# Nanobody replacements against a Cyanophyceae plasmid stabilization system protein

The target was a plasmid stabilization system protein from Cyanophyceae, possibly a single domain of it.

Target sequence: MEVQFSKRAVRFLKKQDAKTADRIRQKILQLQSMLEVEGVIPFNELDIKKLKGQWDGYFRLRIGQIRVIFTVVAGEIEVLLIYDIDVRGSVYE

Starting nanobody, numbered sequentially along the chain: QVQLQESGGGLVQAGGSLRLSCAASGRTSNILLMGWFRQAPGKEREFVAAVFWDGDNTYNADSVKGRFTISRDNAKNTVSLQMNSLKPEDTAVYYCAAYQPTGSRPSYEYYWGQGTQVTVSS

Here is the predicted structure of the unmutated complex.
Amino acid sequence: MEVQFSKRAVRFLKKQDAKTADRIRQKILQLQSMLEVEGVIPFNELDIKKLKGQWDGYFRLRIGQIRVIFTVVAGEIEVLLIYDIDVRGSVYE
Amino acid sequence: QVQLQESGGGLVQAGGSLRLSCAASGRTSNILLMGWFRQAPGKEREFVAAVFWDGDNTYNADSVKGRFTISRDNAKNTVSLQMNSLKPEDTAVYYCAAYQPTGSRPSYEYYWGQGTQVTVSS
Repeated sequence: MEVQFSKRAVRFLKKQDAKTADRIRQKILQLQSMLEVEGVIPFNELDIKKLKGQWDGYFRLRIGQIRVIFTVVAGEIEVLLIYDIDVRGSVYE
Repeated sequence: QVQLQESGGGLVQAGGSLRLSCAASGRTSNILLMGWFRQAPGKEREFVAAVFWDGDNTYNADSVKGRFTISRDNAKNTVSLQMNSLKPEDTAVYYCAAYQPTGSRPSYEYYWGQGTQVTVSS
């Protein structure tokens, strides 16, 4: 399974200190690994919520105050797209 | 169901260019990704390129990277494949595909067009 990062996700990671960026990358690697092994989204093992409405087919992974928006394509191709990464509290501050 | 209609195939000399188009109609609101696959005679269907519904995130097979460009016009529900520097090895039937819910959650499936022939002469 290939992991692809959107331009927005890359920009966010570049703004983080190395320790925070590594924590995010390790969680994404954990998500990728579990998807490859189990073939299902690991709702029980990771803090993941399915999104609705115009975001149907997308999911949110929470890492503390960090929110990762992703989607998974399976079958003919297999891609984990990291659509966005942001800080939930930053909108109010 | 989604309906997919390809256009733009044809005969072209090696080194030439073609632009394929695919129009999606019917049930289009939940298409997660659209793309192109191809099948040469006697070979398995292979992935060529795809673009997510946002139009910004694209994925290309290594064999066409740098030569083929996929783009999406969300206003028209069309996806296009610009094929440059064509080689005889690119000769195939090209299929448009849409990755979309089947109506039974959470299942997603590929839906296919009828295909368009691309022939690259040496």

All structures and binding effects described here were predicted by computation, not measured.

## Step 1: Tyr110→Asn

The nanobody's Tyr110, in CDR3, lay against target Gly75 and Glu76 and hydrogen-bonded to the backbone of Ala74 and Ile77. Replacing it with Asn was computed to be strongly unfavorable, and the starting design remained the current lead. The variant had no reliable docked position. Asn is probably too small to cover this target loop as the ring did.

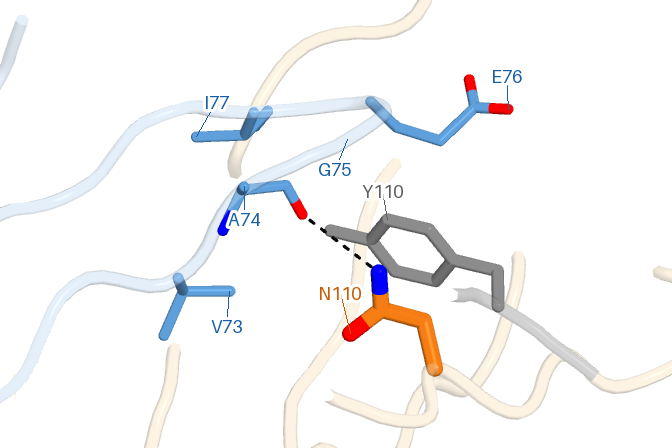
Tyr110→Asn beside target Val73 through Ile77, with the old side chain in gray, the new one in orange and target residues in blue. In every panel, a dashed line is a polar contact in that particular model; the discussion ignores those that don't recur across predictions.

## Step 2: Tyr59→Asn

In CDR2, Tyr59 hydrogen-bonded to target Glu2 and rested on Glu2, Gln4, Ile77 and Val79. With Asn there, computed binding went down sharply, and the replacement was dropped. Again no dependable arrangement of the complex emerged. A polar amide may be a poor neighbor for the nonpolar Ile77 and Val79.

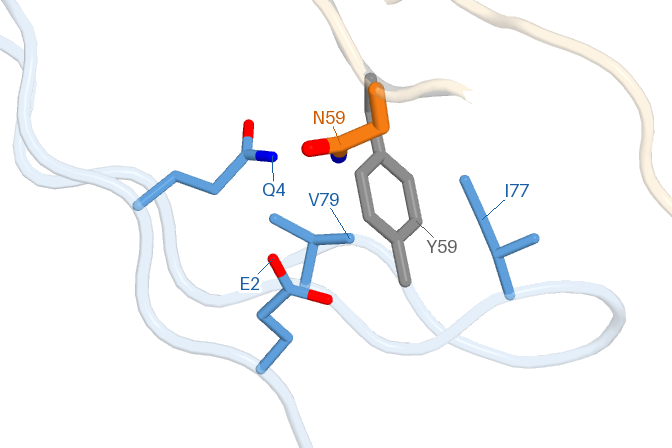
Tyr59→Asn, overlaid on the earlier design's pose, near target Glu2, Gln4, Ile77 and Val79.

## Step 3: Asp54→Tyr

Asp54 of CDR2 sat against the target's Tyr83. The Tyr variant came out ahead in the prediction and became the current lead. Tyr54 kept that contact, and the nanobody's Asn57 gained a hydrogen bond to the backbone of target Phe5, although its Trp53 stopped packing against target Tyr58. An aromatic ring likely suits this tyrosine-lined surface better than a carboxylate, which is costly to shield from water.

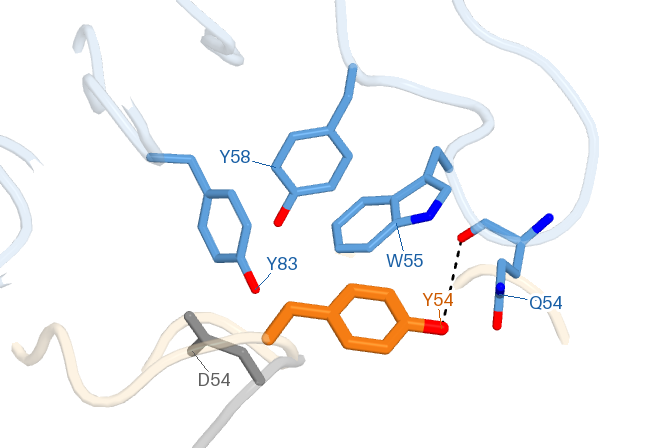
Asp54→Tyr with target Gln54, Trp55, Tyr58 and Tyr83.

## Step 4: Tyr59→Val

In the current lead, the nanobody's Tyr59 leaned on target Glu2, Ile77 and Val79. Replacement with Val was computed to be favorable and was carried forward alongside Tyr54. Val59 only grazed Glu2, Gln4 and Val79, so added contact does not explain the gain. A compact, nonpolar, β-branched residue may support the nanobody's strand and let its neighbors settle closer, without the polarity that Asn introduced.

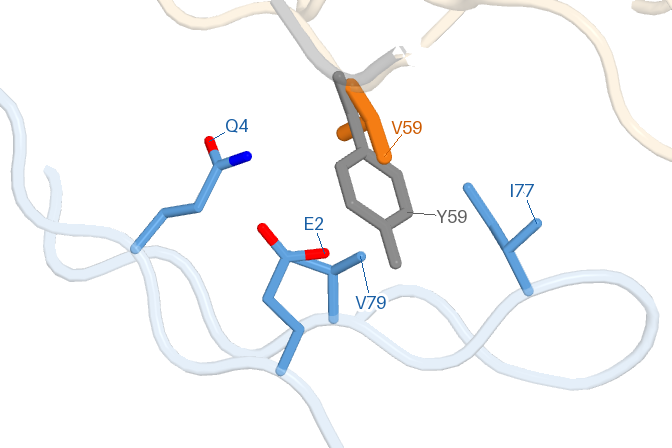
Tyr59→Val among target Glu2, Gln4, Ile77 and Val79.

## Step 5: Val59→Gln

The newly placed Val59, in light contact with target Glu2, Gln4 and Val79, was exchanged for Gln. This came out far behind in the prediction, so Val stayed. The complex could not be modelled with confidence. Together with the Asn result, this suggested that the position tolerates polar amides poorly, despite the polar target residues nearby.

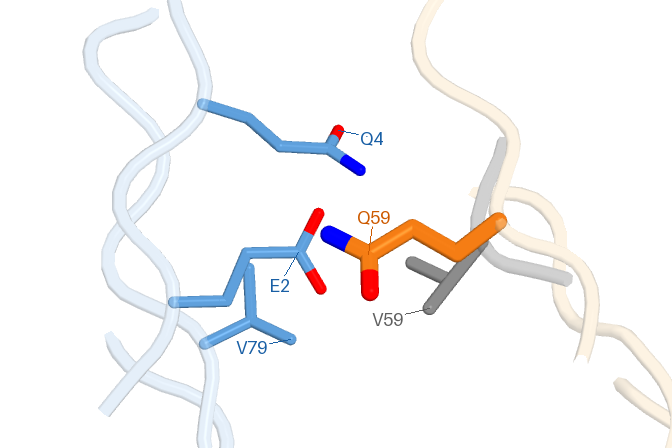
Val59→Gln, superimposed on the earlier design's pose, with target Glu2, Gln4 and Val79.

## Step 6: Tyr108→Gly

Tyr108 in CDR3 hydrogen-bonded to the backbone of target Asp56 and Gly57 and lay over Gly57. When it became Gly, computed binding went up, and this variant took over as the current lead. Gly108 had no lasting contact with the target. However, the nanobody's Pro101 now met Gly57, and its Tyr110 added a hydrogen bond to the backbone of target Glu76. Removing the ring may have given CDR3 the room and flexibility to seat itself better.

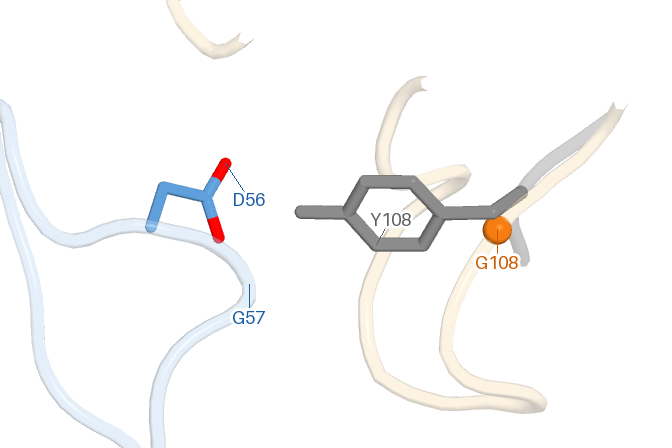
Tyr108→Gly next to target Asp56 and Gly57.

## Step 7: Phe52→Leu

Phe52 of CDR2 covered Thr71, Val73, Val79 and Leu81, a largely hydrophobic patch on the target's strands. Leu was computed to be highly unfavorable and was not kept. It reached only Gln4 and Leu81, and the backbone hydrogen bond from the nanobody's Thr58 to target Gln4 disappeared. Hydrophobicity alone seemed insufficient, since spanning this patch probably takes a broad, flat ring.

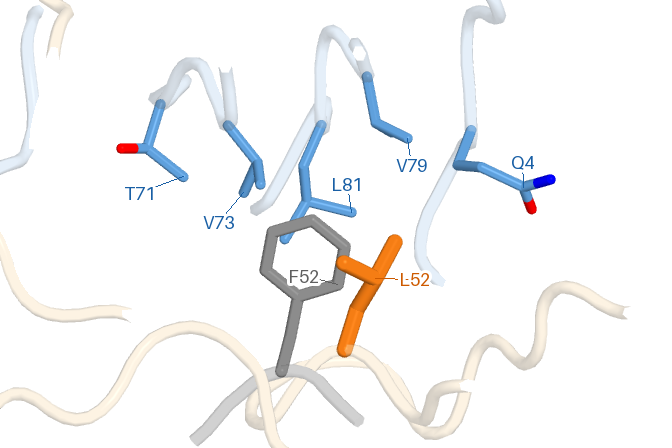
Phe52→Leu against target Gln4, Thr71, Val73, Val79 and Leu81.

## Step 8: Asn57→Arg

In CDR2, Asn57 hydrogen-bonded to target Gln4 and the Phe5 backbone while nestling against Gln4 and Leu81. Arg sent computed binding steeply down, and the current lead kept Asn. No trustworthy pose was obtained for the variant. A long, charged side chain plausibly cannot fit where a short amide paired with the edge of a target strand.

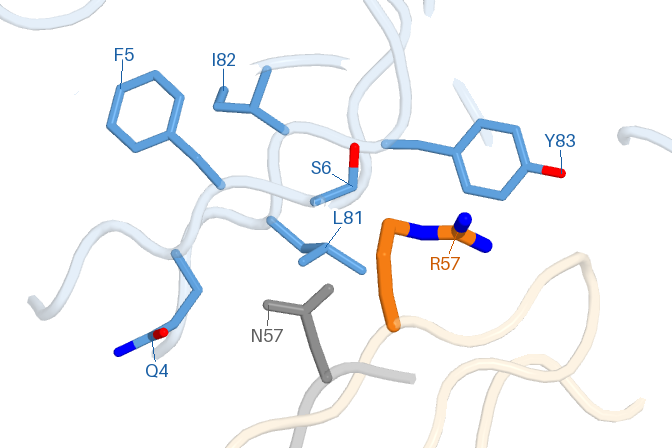
Asn57→Arg with target Gln4, Phe5, Ser6, Leu81, Ile82 and Tyr83.

## Step 9: Asp56→Gln

The nanobody's Asp56, in CDR2, only brushed target Lys7. Its Gln variant came out a long way behind in the prediction and was set aside.

Gln56 made no persistent target contact. The nanobody's Tyr54 gained a hydrogen bond to the target's Gln54 backbone, but its Asn30 left target Asp56, and the hydrogen bonds from Gly103 to target Lys50 and from Tyr110 to target Glu76 were lost. The Asp may matter through its charge near Lys7 or by shaping the CDR2 turn.

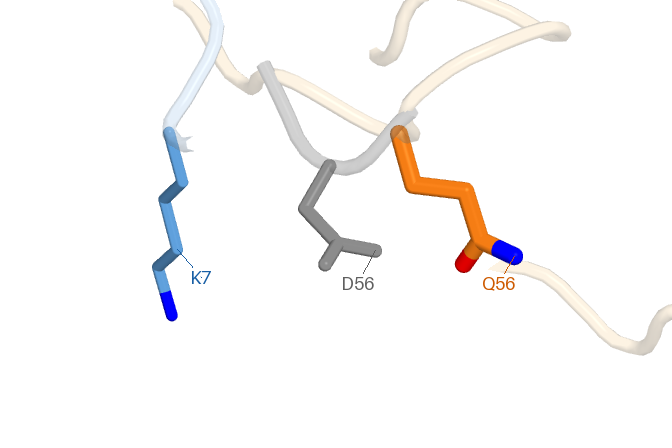
Asp56→Gln near target Lys7.

## Step 10: Asn57→Met

Met was tried in place of the nanobody's Asn57, the hydrogen-bonding partner of target Gln4 and Phe5. The replacement was computed to be very unfavorable and was discarded. Met57 lay against Phe5, Ser6 and Leu81 but made neither hydrogen bond. The nanobody's Tyr54 picked up a bond to the target's Gln54 backbone, while its Asn30 lost touch with target Asp56. Nonpolar packing apparently could not substitute for the amide's directed bonds.

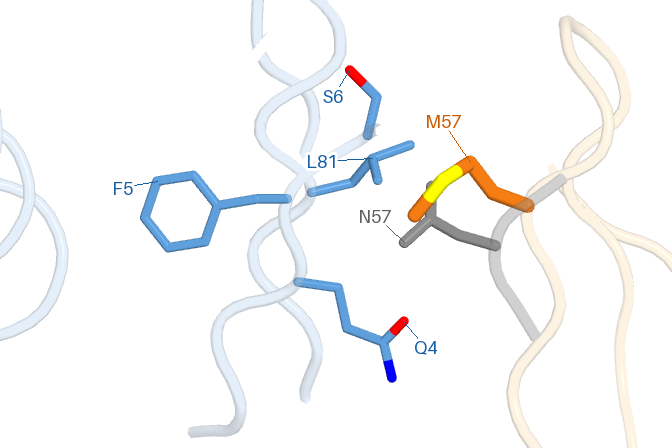
Asn57→Met beside target Gln4, Phe5, Ser6 and Leu81.

## Step 11: Val59→Tyr

The nanobody's Val59, which skimmed target Glu2, Gln4 and Val79, was returned to Tyr, this time with Gly108 present. Computed binding went down by a wide margin, and Val was retained. Tyr59 hydrogen-bonded to Glu2 and pressed on Glu2, Ile77 and Val79, but the nanobody's Asn30 and Gly103 lost their contacts with target Asp56 and Lys50. The ring may buy local contact at the expense of the overall fit.

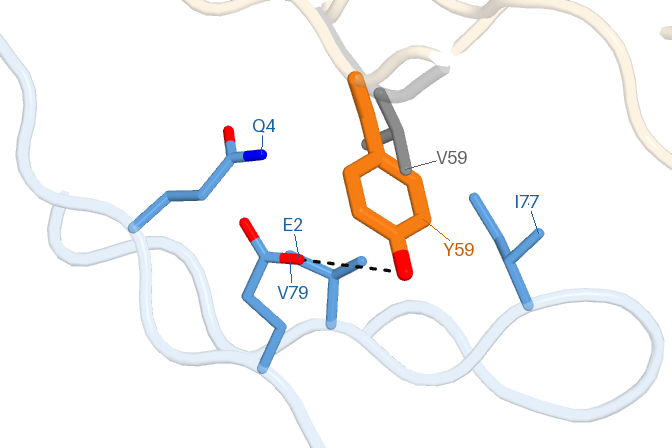
Val59→Tyr with target Glu2, Gln4, Ile77 and Val79.

## Step 12: Tyr110→Thr

By now the nanobody's Tyr110 hydrogen-bonded to the backbone of target Ala74, Glu76 and Ile77 and lay along Ala74 through Glu76. Thr came out far behind in the prediction, leaving the current lead unchanged.

Thr110 held no stable contact with the target. The nanobody's Leu32 shifted from target Gly57 to Thr71, and its Asn30 and Gly103 contacts vanished. Like Asn, Thr was probably too short to reach the loop, even though it offers a hydroxyl.

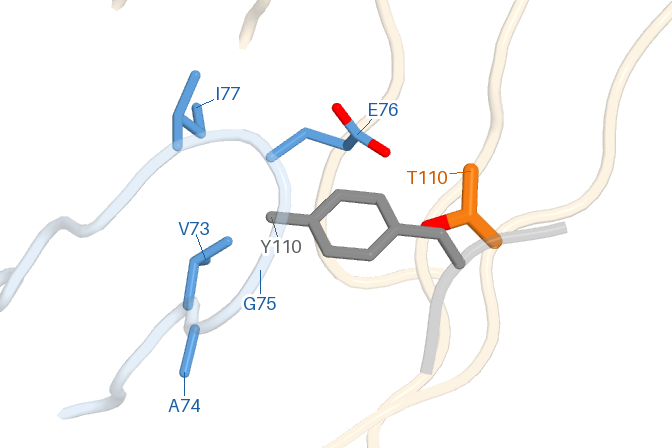
Tyr110→Thr facing target Val73 through Ile77.

## Step 13: Leu32→Asp

Leu32 in CDR1 rested on target Gly57 and Tyr58. Asp was computed to be unfavorable, so Leu remained. Asp32 formed hydrogen bonds to Tyr58 and Thr71, and the framework's Phe37 reached target Ile77, but the nanobody's Tyr99 lost its bond to the target's Ala74 backbone. The new bonds likely did not repay the cost of partly burying a charge.

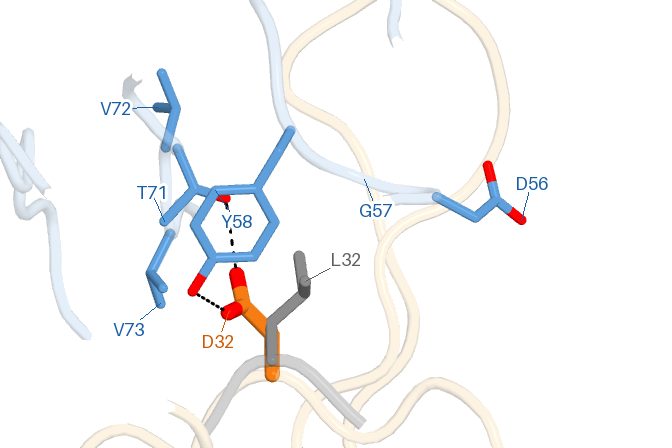
Leu32→Asp with target Asp56, Gly57, Tyr58 and Thr71 through Val73.

## Step 14: Thr58→Phe

Thr58 of CDR2 used its backbone to hydrogen-bond to target Gln4. With Phe, computed binding stayed about level, and the replacement was not adopted. The bond survived, as might be expected when the side chain plays no part in it. The nanobody's Asn30 gained bonds to the backbone of target Gly53 and Gln54, perhaps offsetting the loss of those from its Gly103 to Lys50 and its Tyr110 to Glu76.

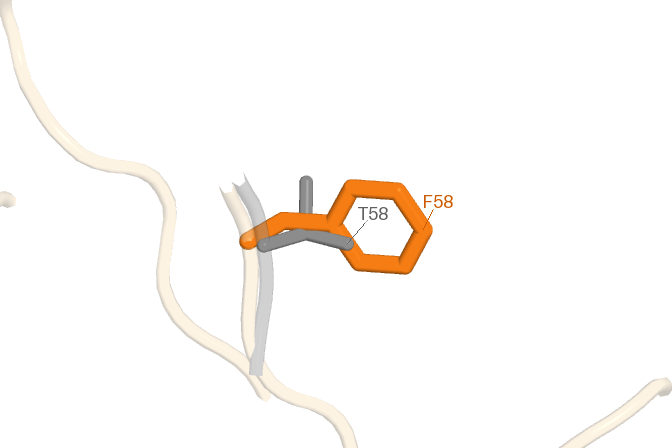
Thr58→Phe, with no target residue near enough to be drawn.

## Step 15: Asn57→Tyr

The nanobody's Asn57, still bonded to target Gln4 and the Phe5 backbone, was replaced with Tyr. Computed binding went down heavily, and Asn was kept.

Tyr57 hydrogen-bonded to Gln4 and touched Gln4, Ser6 and Leu81, but missed the bond to Phe5. The nanobody's Tyr54 gained a bond to the target's Gln54 backbone, while its Tyr99 lost the one to Ala74. The Arg, Met and Tyr results together pointed to a need for both small size and backbone pairing.

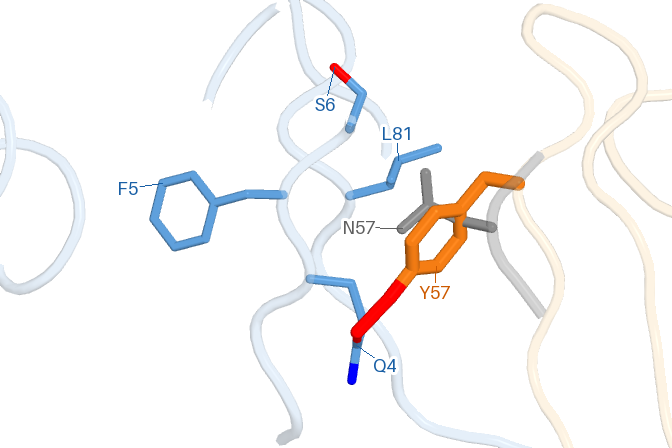
Asn57→Tyr alongside target Gln4, Phe5, Ser6 and Leu81.

## Step 16: Gly55→Phe

Gly55 in CDR2 made only glancing contact with target Tyr83. Phe was computed to be strongly unfavorable and was rejected. The ring settled on target Tyr58, Leu81 and Tyr83, yet the nanobody's Asn30, Leu32 and Phe52 lost contact with target Asp56, Gly57 and Thr71, respectively. The added bulk may have wedged the surfaces apart, or the turn may need glycine's backbone freedom.

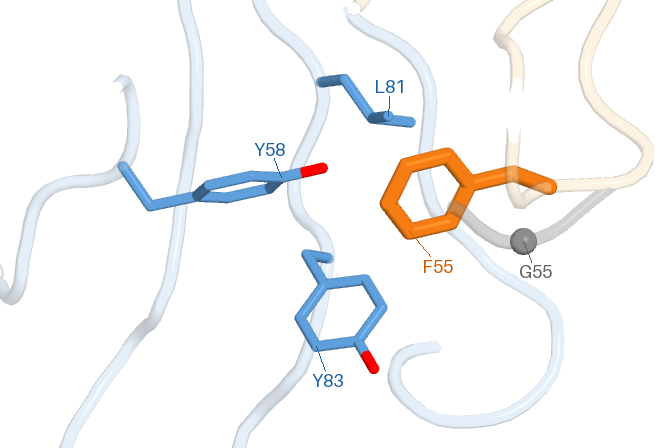
Gly55→Phe against target Tyr58, Leu81 and Tyr83.

## Step 17: Ser107→Arg

Ser107 in CDR3 had no consistent contact with the target. The Arg variant came out roughly even in the prediction, and the current lead stood. Arg107 did not engage the target either, which suggested a tolerant position. The bond from the nanobody's Gly103 backbone to target Lys50 was lost without evident cost.

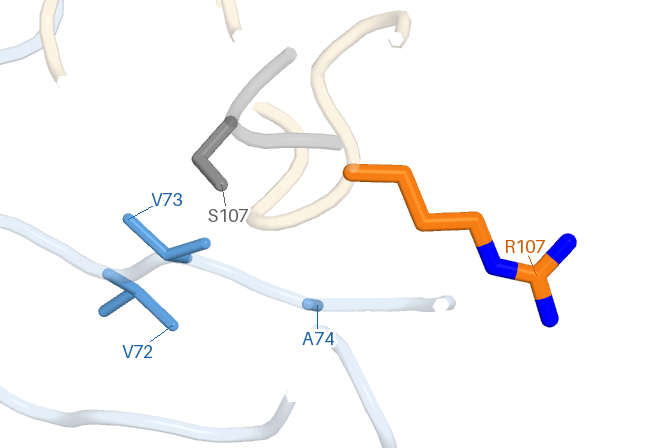
Ser107→Arg near target Val72, Val73 and Ala74.

## Step 18: Asp56→Ser

The nanobody's Asp56, just within reach of target Lys7, was shortened to Ser. Computed binding went down, though less than with Gln, and Asp was retained. Ser56 still grazed Lys7, while the nanobody's Asn30 again parted from the target's Asp56. Both replacements removed a negative charge, and the small Ser may have preserved the turn better, but such faint contacts leave the cause unsettled.

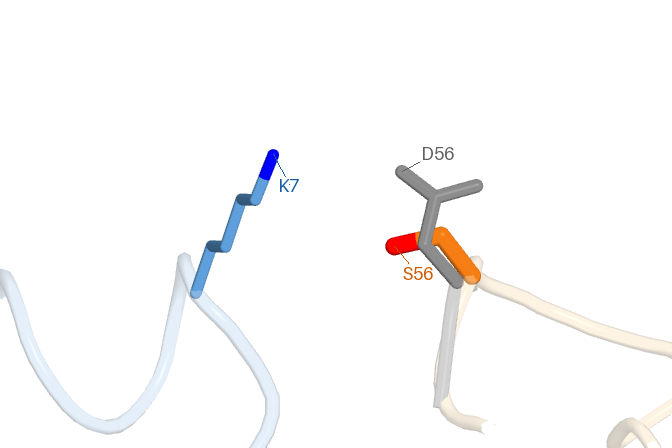
Asp56→Ser close to target Lys7.

## Step 19: Tyr110→Trp

Trp was placed at the nanobody's position 110, where Tyr lay along the target's Ala74 to Ile77 loop and hydrogen-bonded to its backbone. The replacement was computed to be about neutral and was not carried forward.

Trp110 covered Val73, Glu76 and Ile77 and kept only the hydrogen bond to Ala74. The nanobody's Gly103 also let go of target Lys50. Set against Asn and Thr, this suggested that a large aromatic ring matters more than the full set of hydrogen bonds.

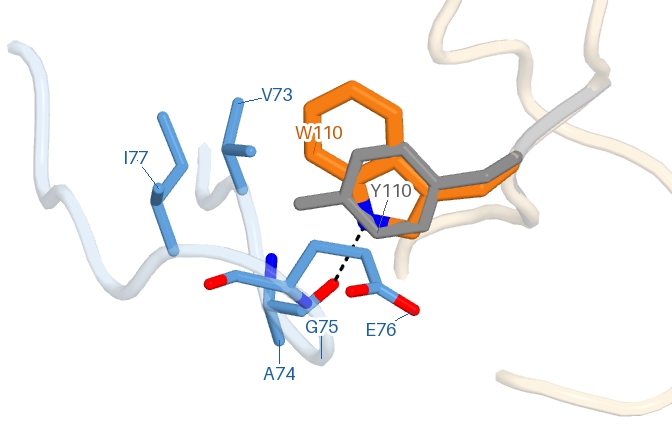
Tyr110→Trp along target Val73 through Ile77.

## The resulting design

The best design overall was the one reached in step 6, carrying Asp54→Tyr, Tyr59→Val and Tyr108→Gly. It came out far ahead of the starting nanobody in the prediction, and its interface was modelled with confidence.

Final nanobody: QVQLQESGGGLVQAGGSLRLSCAASGRTSNILLMGWFRQAPGKEREFVAAVFWYGDNTVNADSVKGRFTISRDNAKNTVSLQMNSLKPEDTAVYYCAAYQPTGSRPSGEYYWGQGTQVTVSS

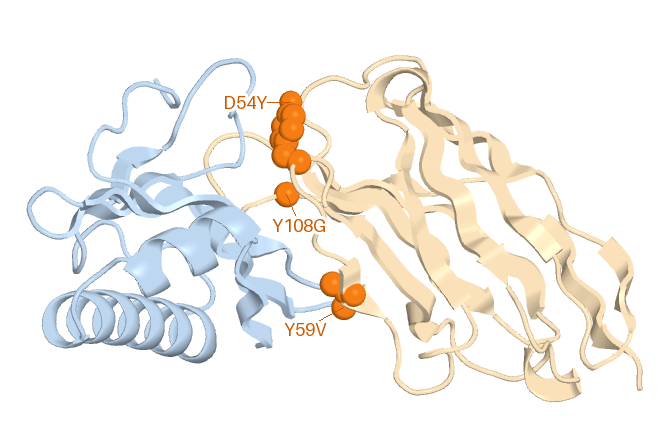
The whole final complex, with the target in pale blue, the nanobody in pale orange and the side chains that differ from the start as orange spheres.

## What this target wants from a binder

The predictions favored aromatic rings at three nanobody positions. Phe52 spanned the target's Thr71, Val73, Val79 and Leu81, and Tyr54 lay against Trp55, Tyr58 and Tyr83. Either Tyr or Trp at 110 covered the Ala74 to Ile77 loop. Nonpolar Leu32 was preferred to Asp beside target Gly57 and Tyr58.

Along the target's Gln4 and Phe5, the predictions favored the short amide of the nanobody's Asn57, supported by the backbone of position 58. They also favored Gly55, Asp56, a compact nonpolar Val59 and Gly108, although these made little or no contact. Positions 58 and 107 each tolerated the larger side chain tried.

Other modelled contacts went untested. Framework Arg45 formed a salt bridge with target Glu76, framework Phe37, Phe47 and Trp112 flanked Glu76 and Ile77, and the nanobody's Leu33 and Tyr99 rested on target Val73.

The predictions argued against giving up the rings at 52 and 110, enlarging 55 or 57, removing the acid at 56, or placing an amide at 59. Extra local contacts at 32, 55 and 59 came with losses elsewhere and weaker computed binding, so the favored side chains appeared to be those that let the whole interface fit together.